Student: The target is a tetratricopeptide repeat protein from Bacteroidales: MTLPTEITHLIDKNEIEEAIVAITRLIENSHDNACLFFERGRLFWRLERRRDAISDYARAAELDPSSPAAEALEQAMTIMQFYDKSRYNP

The starting binder is a nanobody: QVQLQESGGGLVQAGGSLRLSCAASRSTSSIYDMNWYRQPPGMQRELVATILYGIIKNYADSVKGRFTISRDRARNTVYLQMNSLKPEDTGVYYCNAIASRIRSTEEYDYWGQGTQVTVSS

Structure prediction before any mutation:
Amino acid sequence: MTLPTEITHLIDKNEIEEAIVAITRLIENSHDNACLFFERGRLFWRLERRRDAISDYARAAELDPSSPAAEALEQAMTIMQFYDKSRYNP
Amino acid sequence: QVQLQESGGGLVQAGGSLRLSCAASRSTSSIYDMNWYRQPPGMQRELVATILYGIIKNYADSVKGRFTISRDRARNTVYLQMNSLKPEDTGVYYCNAIASRIRSTEEYDYWGQGTQVTVSS
């Protein structure tokens, strides 16, 4: 799925938080769209909001097991364990 | 803001079963973890079960094989199936969620009010 032009413009201008807000509004109207969760997860990852990204990747992979989110989830979980082994839950 | 409501507690004889439910309100928060804690009489609250990102389940050693955490995403509800209950399982059971908001990197703990589980011998 291709993101709406207004969202890609926000991303191009490095307004990542506003792009996340915009995708969140789309998700509120389409709760089962795996692509939206995957794309929001990528933006969260770009902001180093790693747990938010993992949550979105997990949701996307559940909705569509063939989504690239499944691989993204695996990679993100590996990184999380490496950086925070002693504090899995704050 | 996430609101959590537990239900399903009660009085049961040893060896019996109960199923606790924790309904979460819809919110803009990204919920990472859903947890069940319990507080036995006169003791500190302790973690019983967790479901991370809706997929990874972990249990306290004292409940492994007897308790099962599960999720119904459509109802935004987490369950704790408690089998082979023992008097030692008596306590107030709390649902807990760890989440963030869209515009914040801070993590927030949200707690339900608790539901009493009493296991008689």

How does it sit?

Tutor: Every structure and effect described here comes from computation, not measurement. Numbering is sequential along each chain, and residues are the binder's unless assigned to the target.

The loops gather around target R51 and D52. D33 and E107 form salt bridges with that arginine, while S30, Y32 and S100 hydrogen-bond to the aspartate. Y53 hydrogen-bonds to target R51 and rests against target I54, S55 and M77. CDR3 makes backbone hydrogen bonds with target R49, and R103 and framework R73 pair with target E18 and E62, respectively.

Student: The first trial is Y32L/K57T. Y32, in CDR1, touches target R51 and hydrogen-bonds to target D52; K57, in CDR2, has no steady contact. Would predicted binding get stronger?

Tutor: Yes, it would, and this becomes the current lead. L32 keeps only the contact with target R51, and S30 and I31 also lose hydrogen bonds. The contacts don't explain the gain, and neither mutation is isolated.

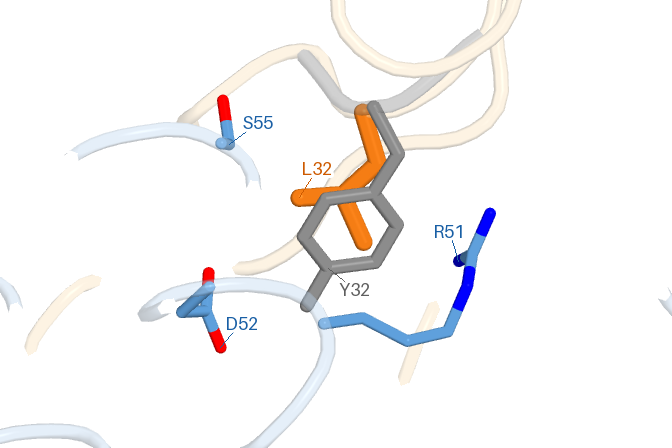
Y32L beside target R51, D52 and S55, with the old side chain gray, the new one orange and target residues blue. Throughout, dashed lines are the polar contacts of just the one model drawn; the text goes by what most predictions agree on, which may be fewer bonds.

Student: L32 lies against target R51, with which D33 forms a salt bridge. In the model, does L32F/D33Y tighten or loosen the complex?

Tutor: It loosens the modelled complex greatly. Both rings touch target R51, but the salt bridge goes, as does Y53's hydrogen bond. Added packing probably cannot replace those polar partners.

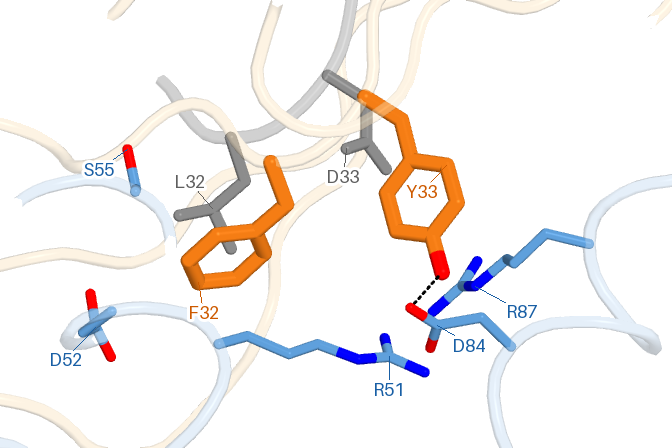
L32F/D33Y near target R51, D52 and R87.

Student: S29 has no steady contact, while I102, in CDR3, touches target V21 and makes a backbone hydrogen bond with target R49. Would you expect S29F/I102L to loosen the hold?

Tutor: Yes, the predicted hold loosens. F29 finds no partner. L102 keeps the backbone bond but trades target V21 for target T24, and R103 also leaves that valine. Isoleucine's shape may suit this helix better, though S29F could contribute.

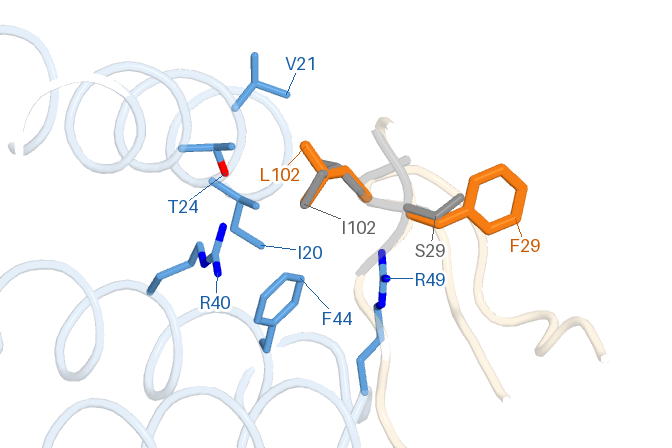
S29F/I102L with target V21, T24 and R49.

Student: In the current lead, L52 has no steady contact, and E107 forms a salt bridge with target R51. True or false: L52I/E107K is predicted to bind less tightly.

Tutor: True, far less tightly, and the model cannot place the binder reliably. Lysine would put a positive charge beside the arginine, a plausible cause.

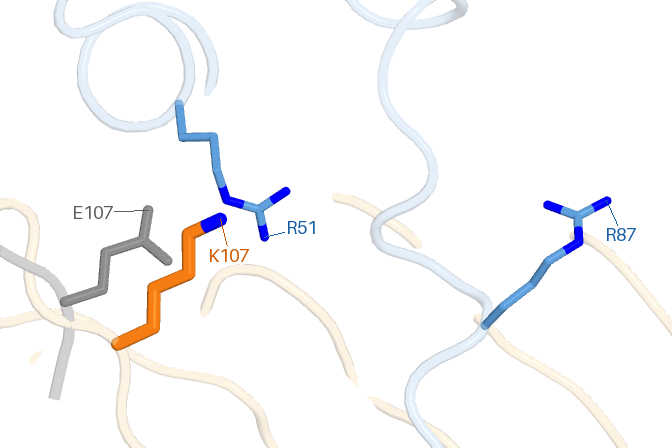
E107K near target R51 and R87.

Student: I55, in CDR2, grazes target A58 and L73, and E107 has its salt bridge. Is I55P/E107H predicted to strengthen or weaken binding?

Tutor: It is predicted to weaken it sharply, leaving no dependable arrangement. Histidine lacks the negative charge, and proline may distort CDR2; either could be responsible.

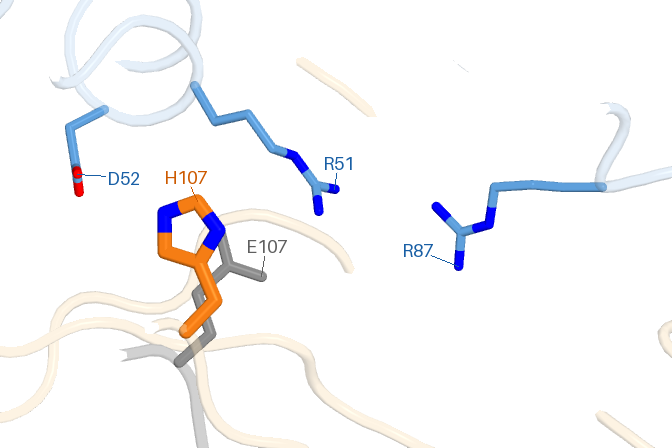
E107H near target R51, D52 and R87.

Student: S100, in CDR3, hydrogen-bonds to target D52. Is S100E worse at binding than the current lead in the prediction?

Tutor: Yes, it is predicted to be far worse, with no clear docking position. Glutamate probably crowds the site and repels the aspartate that serine's small hydroxyl could bond with.

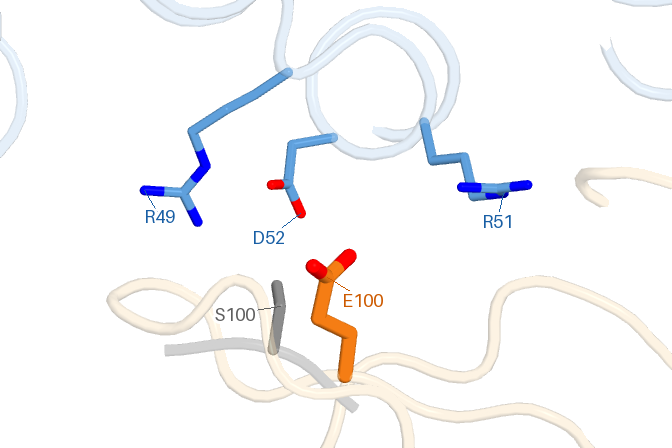
S100E beside target R49, R51 and D52.

Student: S30, in CDR1, now only brushes target D52. If the binder carried S30G, would its computed binding get stronger?

Tutor: Yes, computed binding strengthens, and S30G joins the current lead. G30 has no steady contact, so contacts offer no explanation. Glycine may let the loop adopt a more comfortable shape.

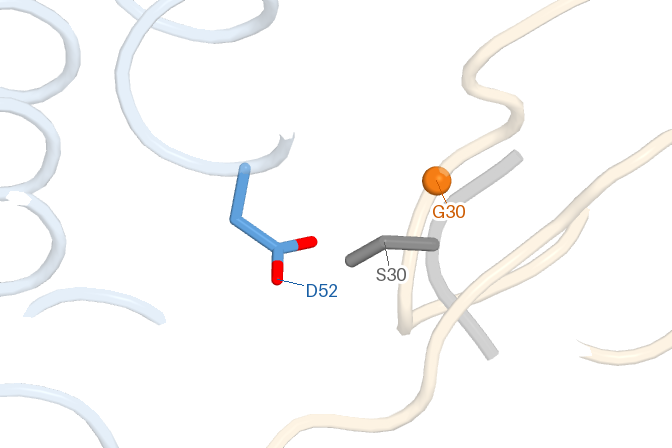
S30G beside target D52.

Student: L52 still lacks a steady partner, and R101 makes a backbone hydrogen bond with target R49. Does L52S/R101Y tighten or loosen the modelled complex?

Tutor: It tightens the modelled complex, and both mutations enter the current lead. S52 hydrogen-bonds to target R87, and Y101 keeps the backbone bond. L32 gains contact with target D52, and I55 with target A58. A small polar residue may suit the nearby arginine, but the credit cannot be divided.

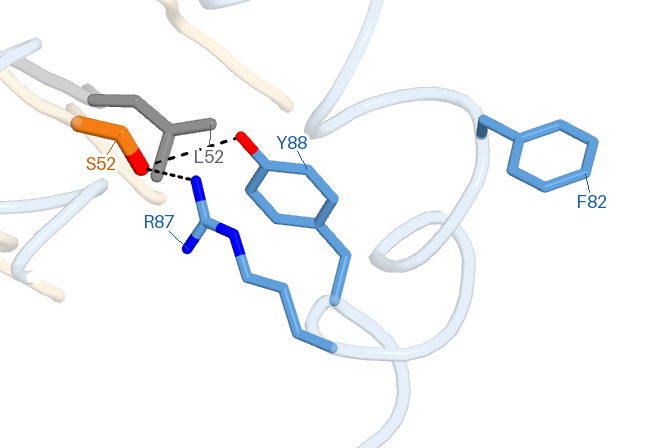
L52S near target F82, R87 and Y88.

Student: Y53, in CDR2, hydrogen-bonds to target R51 and lies against target R51, I54, S55 and M77. Y101 has its backbone bond. Would you expect Y53E/Y101F to loosen the hold?

Tutor: Yes, the expected hold is much looser, and the placement becomes uncertain. Phenylalanine could still make a backbone bond, so the likelier cause is replacing Y53's ring with a charge on a partly hydrophobic surface.

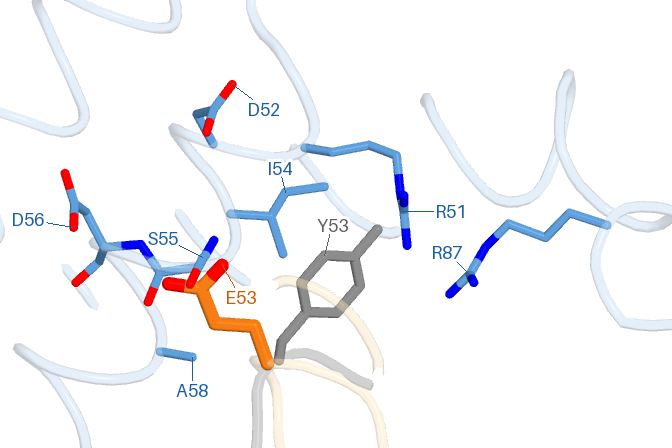
Y53E laid onto the earlier design's pose, near target R51, I54 and S55.

Student: S52 hydrogen-bonds to target R87. True or false: S52P binds less tightly than the current lead in the model.

Tutor: True, modelled binding falls steeply. P52 loses that bond and touches target Y88, with which Y53 gains packing and a hydrogen bond. The missing hydroxyl or proline's rigid backbone apparently outweighs those additions.

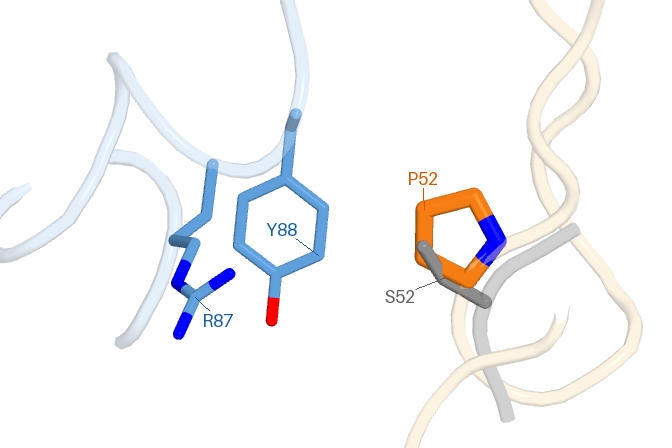
S52P beside target R87 and Y88.

Student: I31 skims target S55, and L32 rests on target R51 and D52. Is I31T/L32V predicted to strengthen or weaken binding?

Tutor: It is predicted to weaken it greatly. T31 has no steady contact, V32 touches only target R51, and Y53 loses contact with target S55. The smaller side chains may leave this area underfilled.

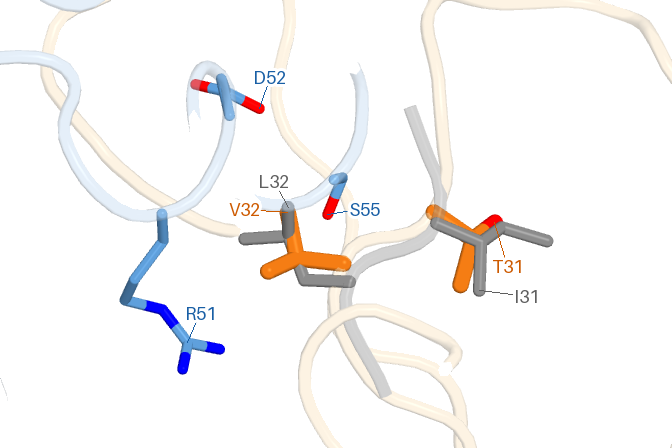
I31T/L32V near target R51, D52 and S55.

Student: Y53 covers its patch around target I54, and both it and I56 touch target M77. Is Y53T/I56T a worse predicted binder than the current lead?

Tutor: Yes, far worse, and no trustworthy complex emerges. Two small polar residues probably cannot cover the hydrophobic surface as the ring and isoleucine do.

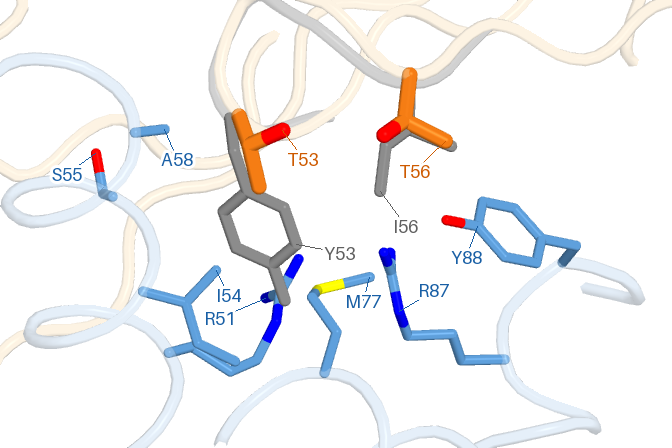
Y53T/I56T laid onto the earlier design's pose, near target R51, I54 and M77.

Student: Y53 supplies both packing and a hydrogen bond to target R51. If the binder carried Y53F, would predicted binding get stronger?

Tutor: No, predicted binding stays about the same, and the current lead keeps tyrosine. F53 loses the hydrogen bond and the contact with target M77, but still lies against target R51, I54 and S55 and adds target Y88. This suggests the ring matters more than its hydroxyl.

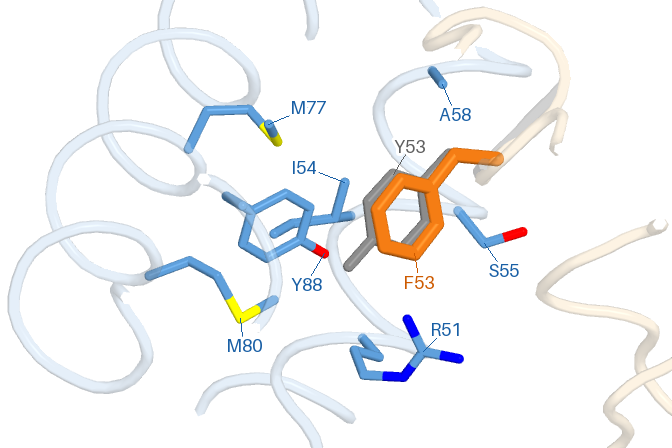
Y53F among target R51, I54, S55, M77 and Y88.

Student: S100 hydrogen-bonds to target D52, and Y101 has a backbone bond with target R49. In the model, does S100R/Y101W tighten or loosen the complex?

Tutor: It loosens the modelled complex severely, with no reliable fit. Two larger neighbors may keep CDR3 from seating.

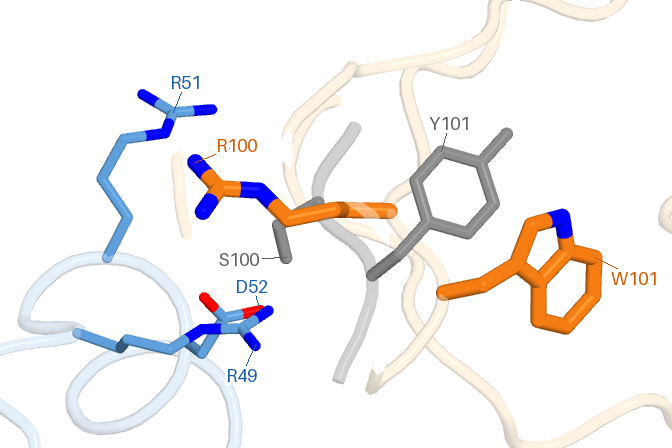
S100R/Y101W beside target R49, R51 and D52.

Student: R103 now forms salt bridges with target E17 and E18, and S104 has a backbone bond with target R49. Would you expect R103V/S104T to loosen the hold?

Tutor: Yes, the predicted hold loosens greatly. The binder shifts, neither new residue makes steady contact, and L32, I55 and I102 each lose some packing. The salt bridges and backbone bond likely help position the whole interface.

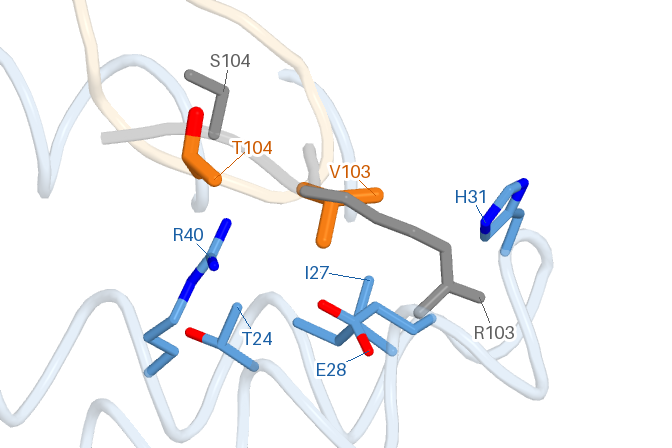
R103V/S104T with the old binder laid onto the new pose, near target T24, I27 and E28.

Student: L32 touches target R51 and D52, and Y101 bonds with target R49. True or false: L32D/Y101Q is predicted to bind less tightly than the current lead.

Tutor: True, much less tightly, and its position is unresolved. Aspartate may sacrifice leucine's packing and repel target D52, though Y101Q could also matter.

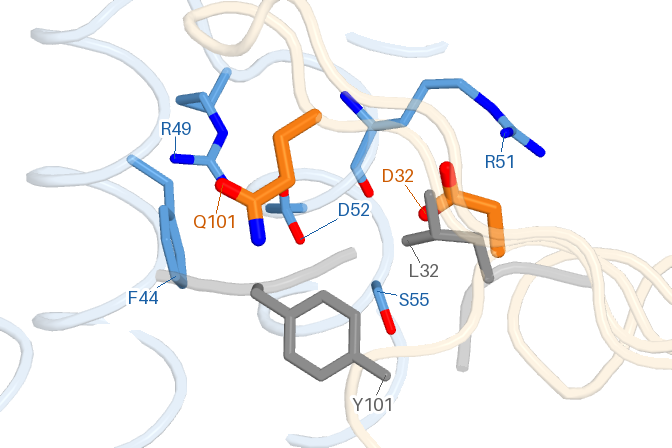
L32D/Y101Q laid onto the earlier design's pose, near target R49, R51 and D52.

Student: S100R alone replaces the serine that bonds to target D52. Is it predicted to strengthen or weaken binding?

Tutor: It is predicted to weaken it drastically, without a convincing placement. Arginine's charge should suit the aspartate, yet it fares poorly just as glutamate does, so size is probably the constraint.

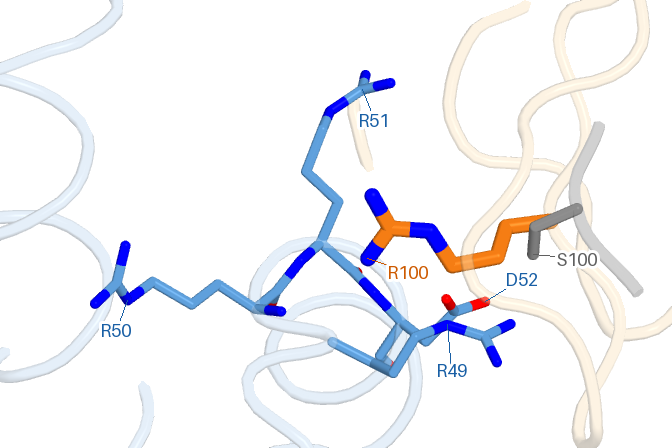
S100R laid onto the earlier design's pose, near target R49, R51 and D52.

Student: Y53Q replaces the ring lying on target R51, I54, S55 and M77. Is its computed binding worse than the current lead's?

Tutor: Yes, computed binding is far worse, and the model settles on no firm arrangement. Glutamine can hydrogen-bond but lacks a broad aromatic face, which again points to the ring.

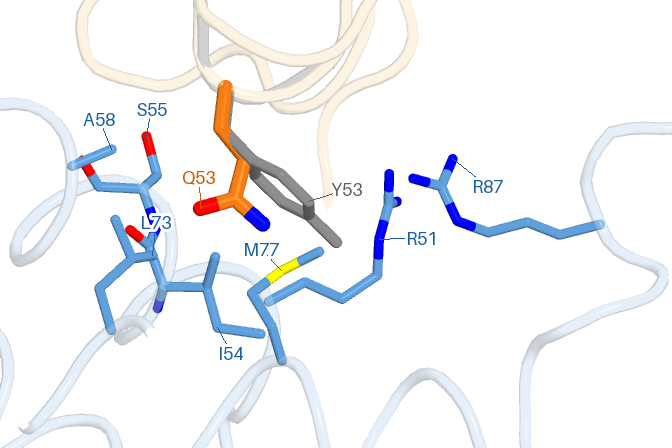
Y53Q laid onto the earlier design's pose, near target R51, I54, S55 and M77.

Student: Which design is best overall?

Tutor: The one carrying S30G/Y32L/L52S/K57T/R101Y, which has a confidently modelled interface and far better predicted binding than the start: QVQLQESGGGLVQAGGSLRLSCAASRSTSGILDMNWYRQPPGMQRELVATISYGIITNYADSVKGRFTISRDRARNTVYLQMNSLKPEDTGVYYCNAIASYIRSTEEYDYWGQGTQVTVSS

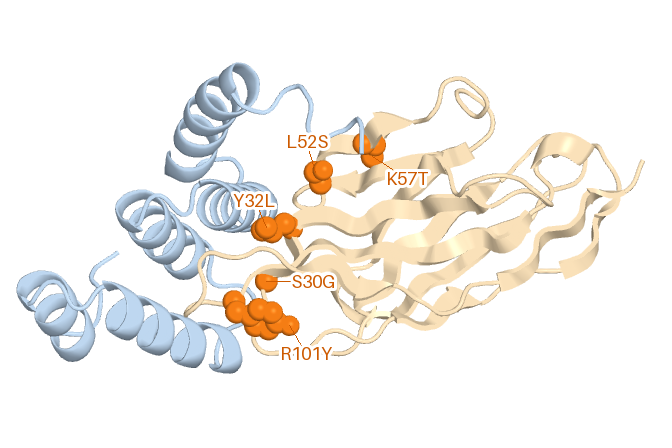
The whole final complex, with the target pale blue, the binder pale orange and side chains that differ from the start as orange spheres.

Student: What does this target want from a binder?

Tutor: The predictions favor an aromatic ring at 53 against the helix bearing target I54 and S55, and a small hydrogen-bonding serine at 100 facing target D52. They also favor glycine at 30 and serine at 52, which reaches target R87.

Paired mutations give less certain support for acidic D33 and E107 around target R51, basic R103 beside target E17 and E18, and hydrophobic packing from L32, I55, I56 and I102. CDR3's backbone bonds with target R49 and the salt bridges from framework R71 and R73 to target E62 complete the modelled interface, though no trial varies those two arginines.

The predictions disfavor long side chains of either charge at 100, non-aromatic polar residues at 53 and proline at 52, along with variants that remove the charged partners of target R51, E17 and E18.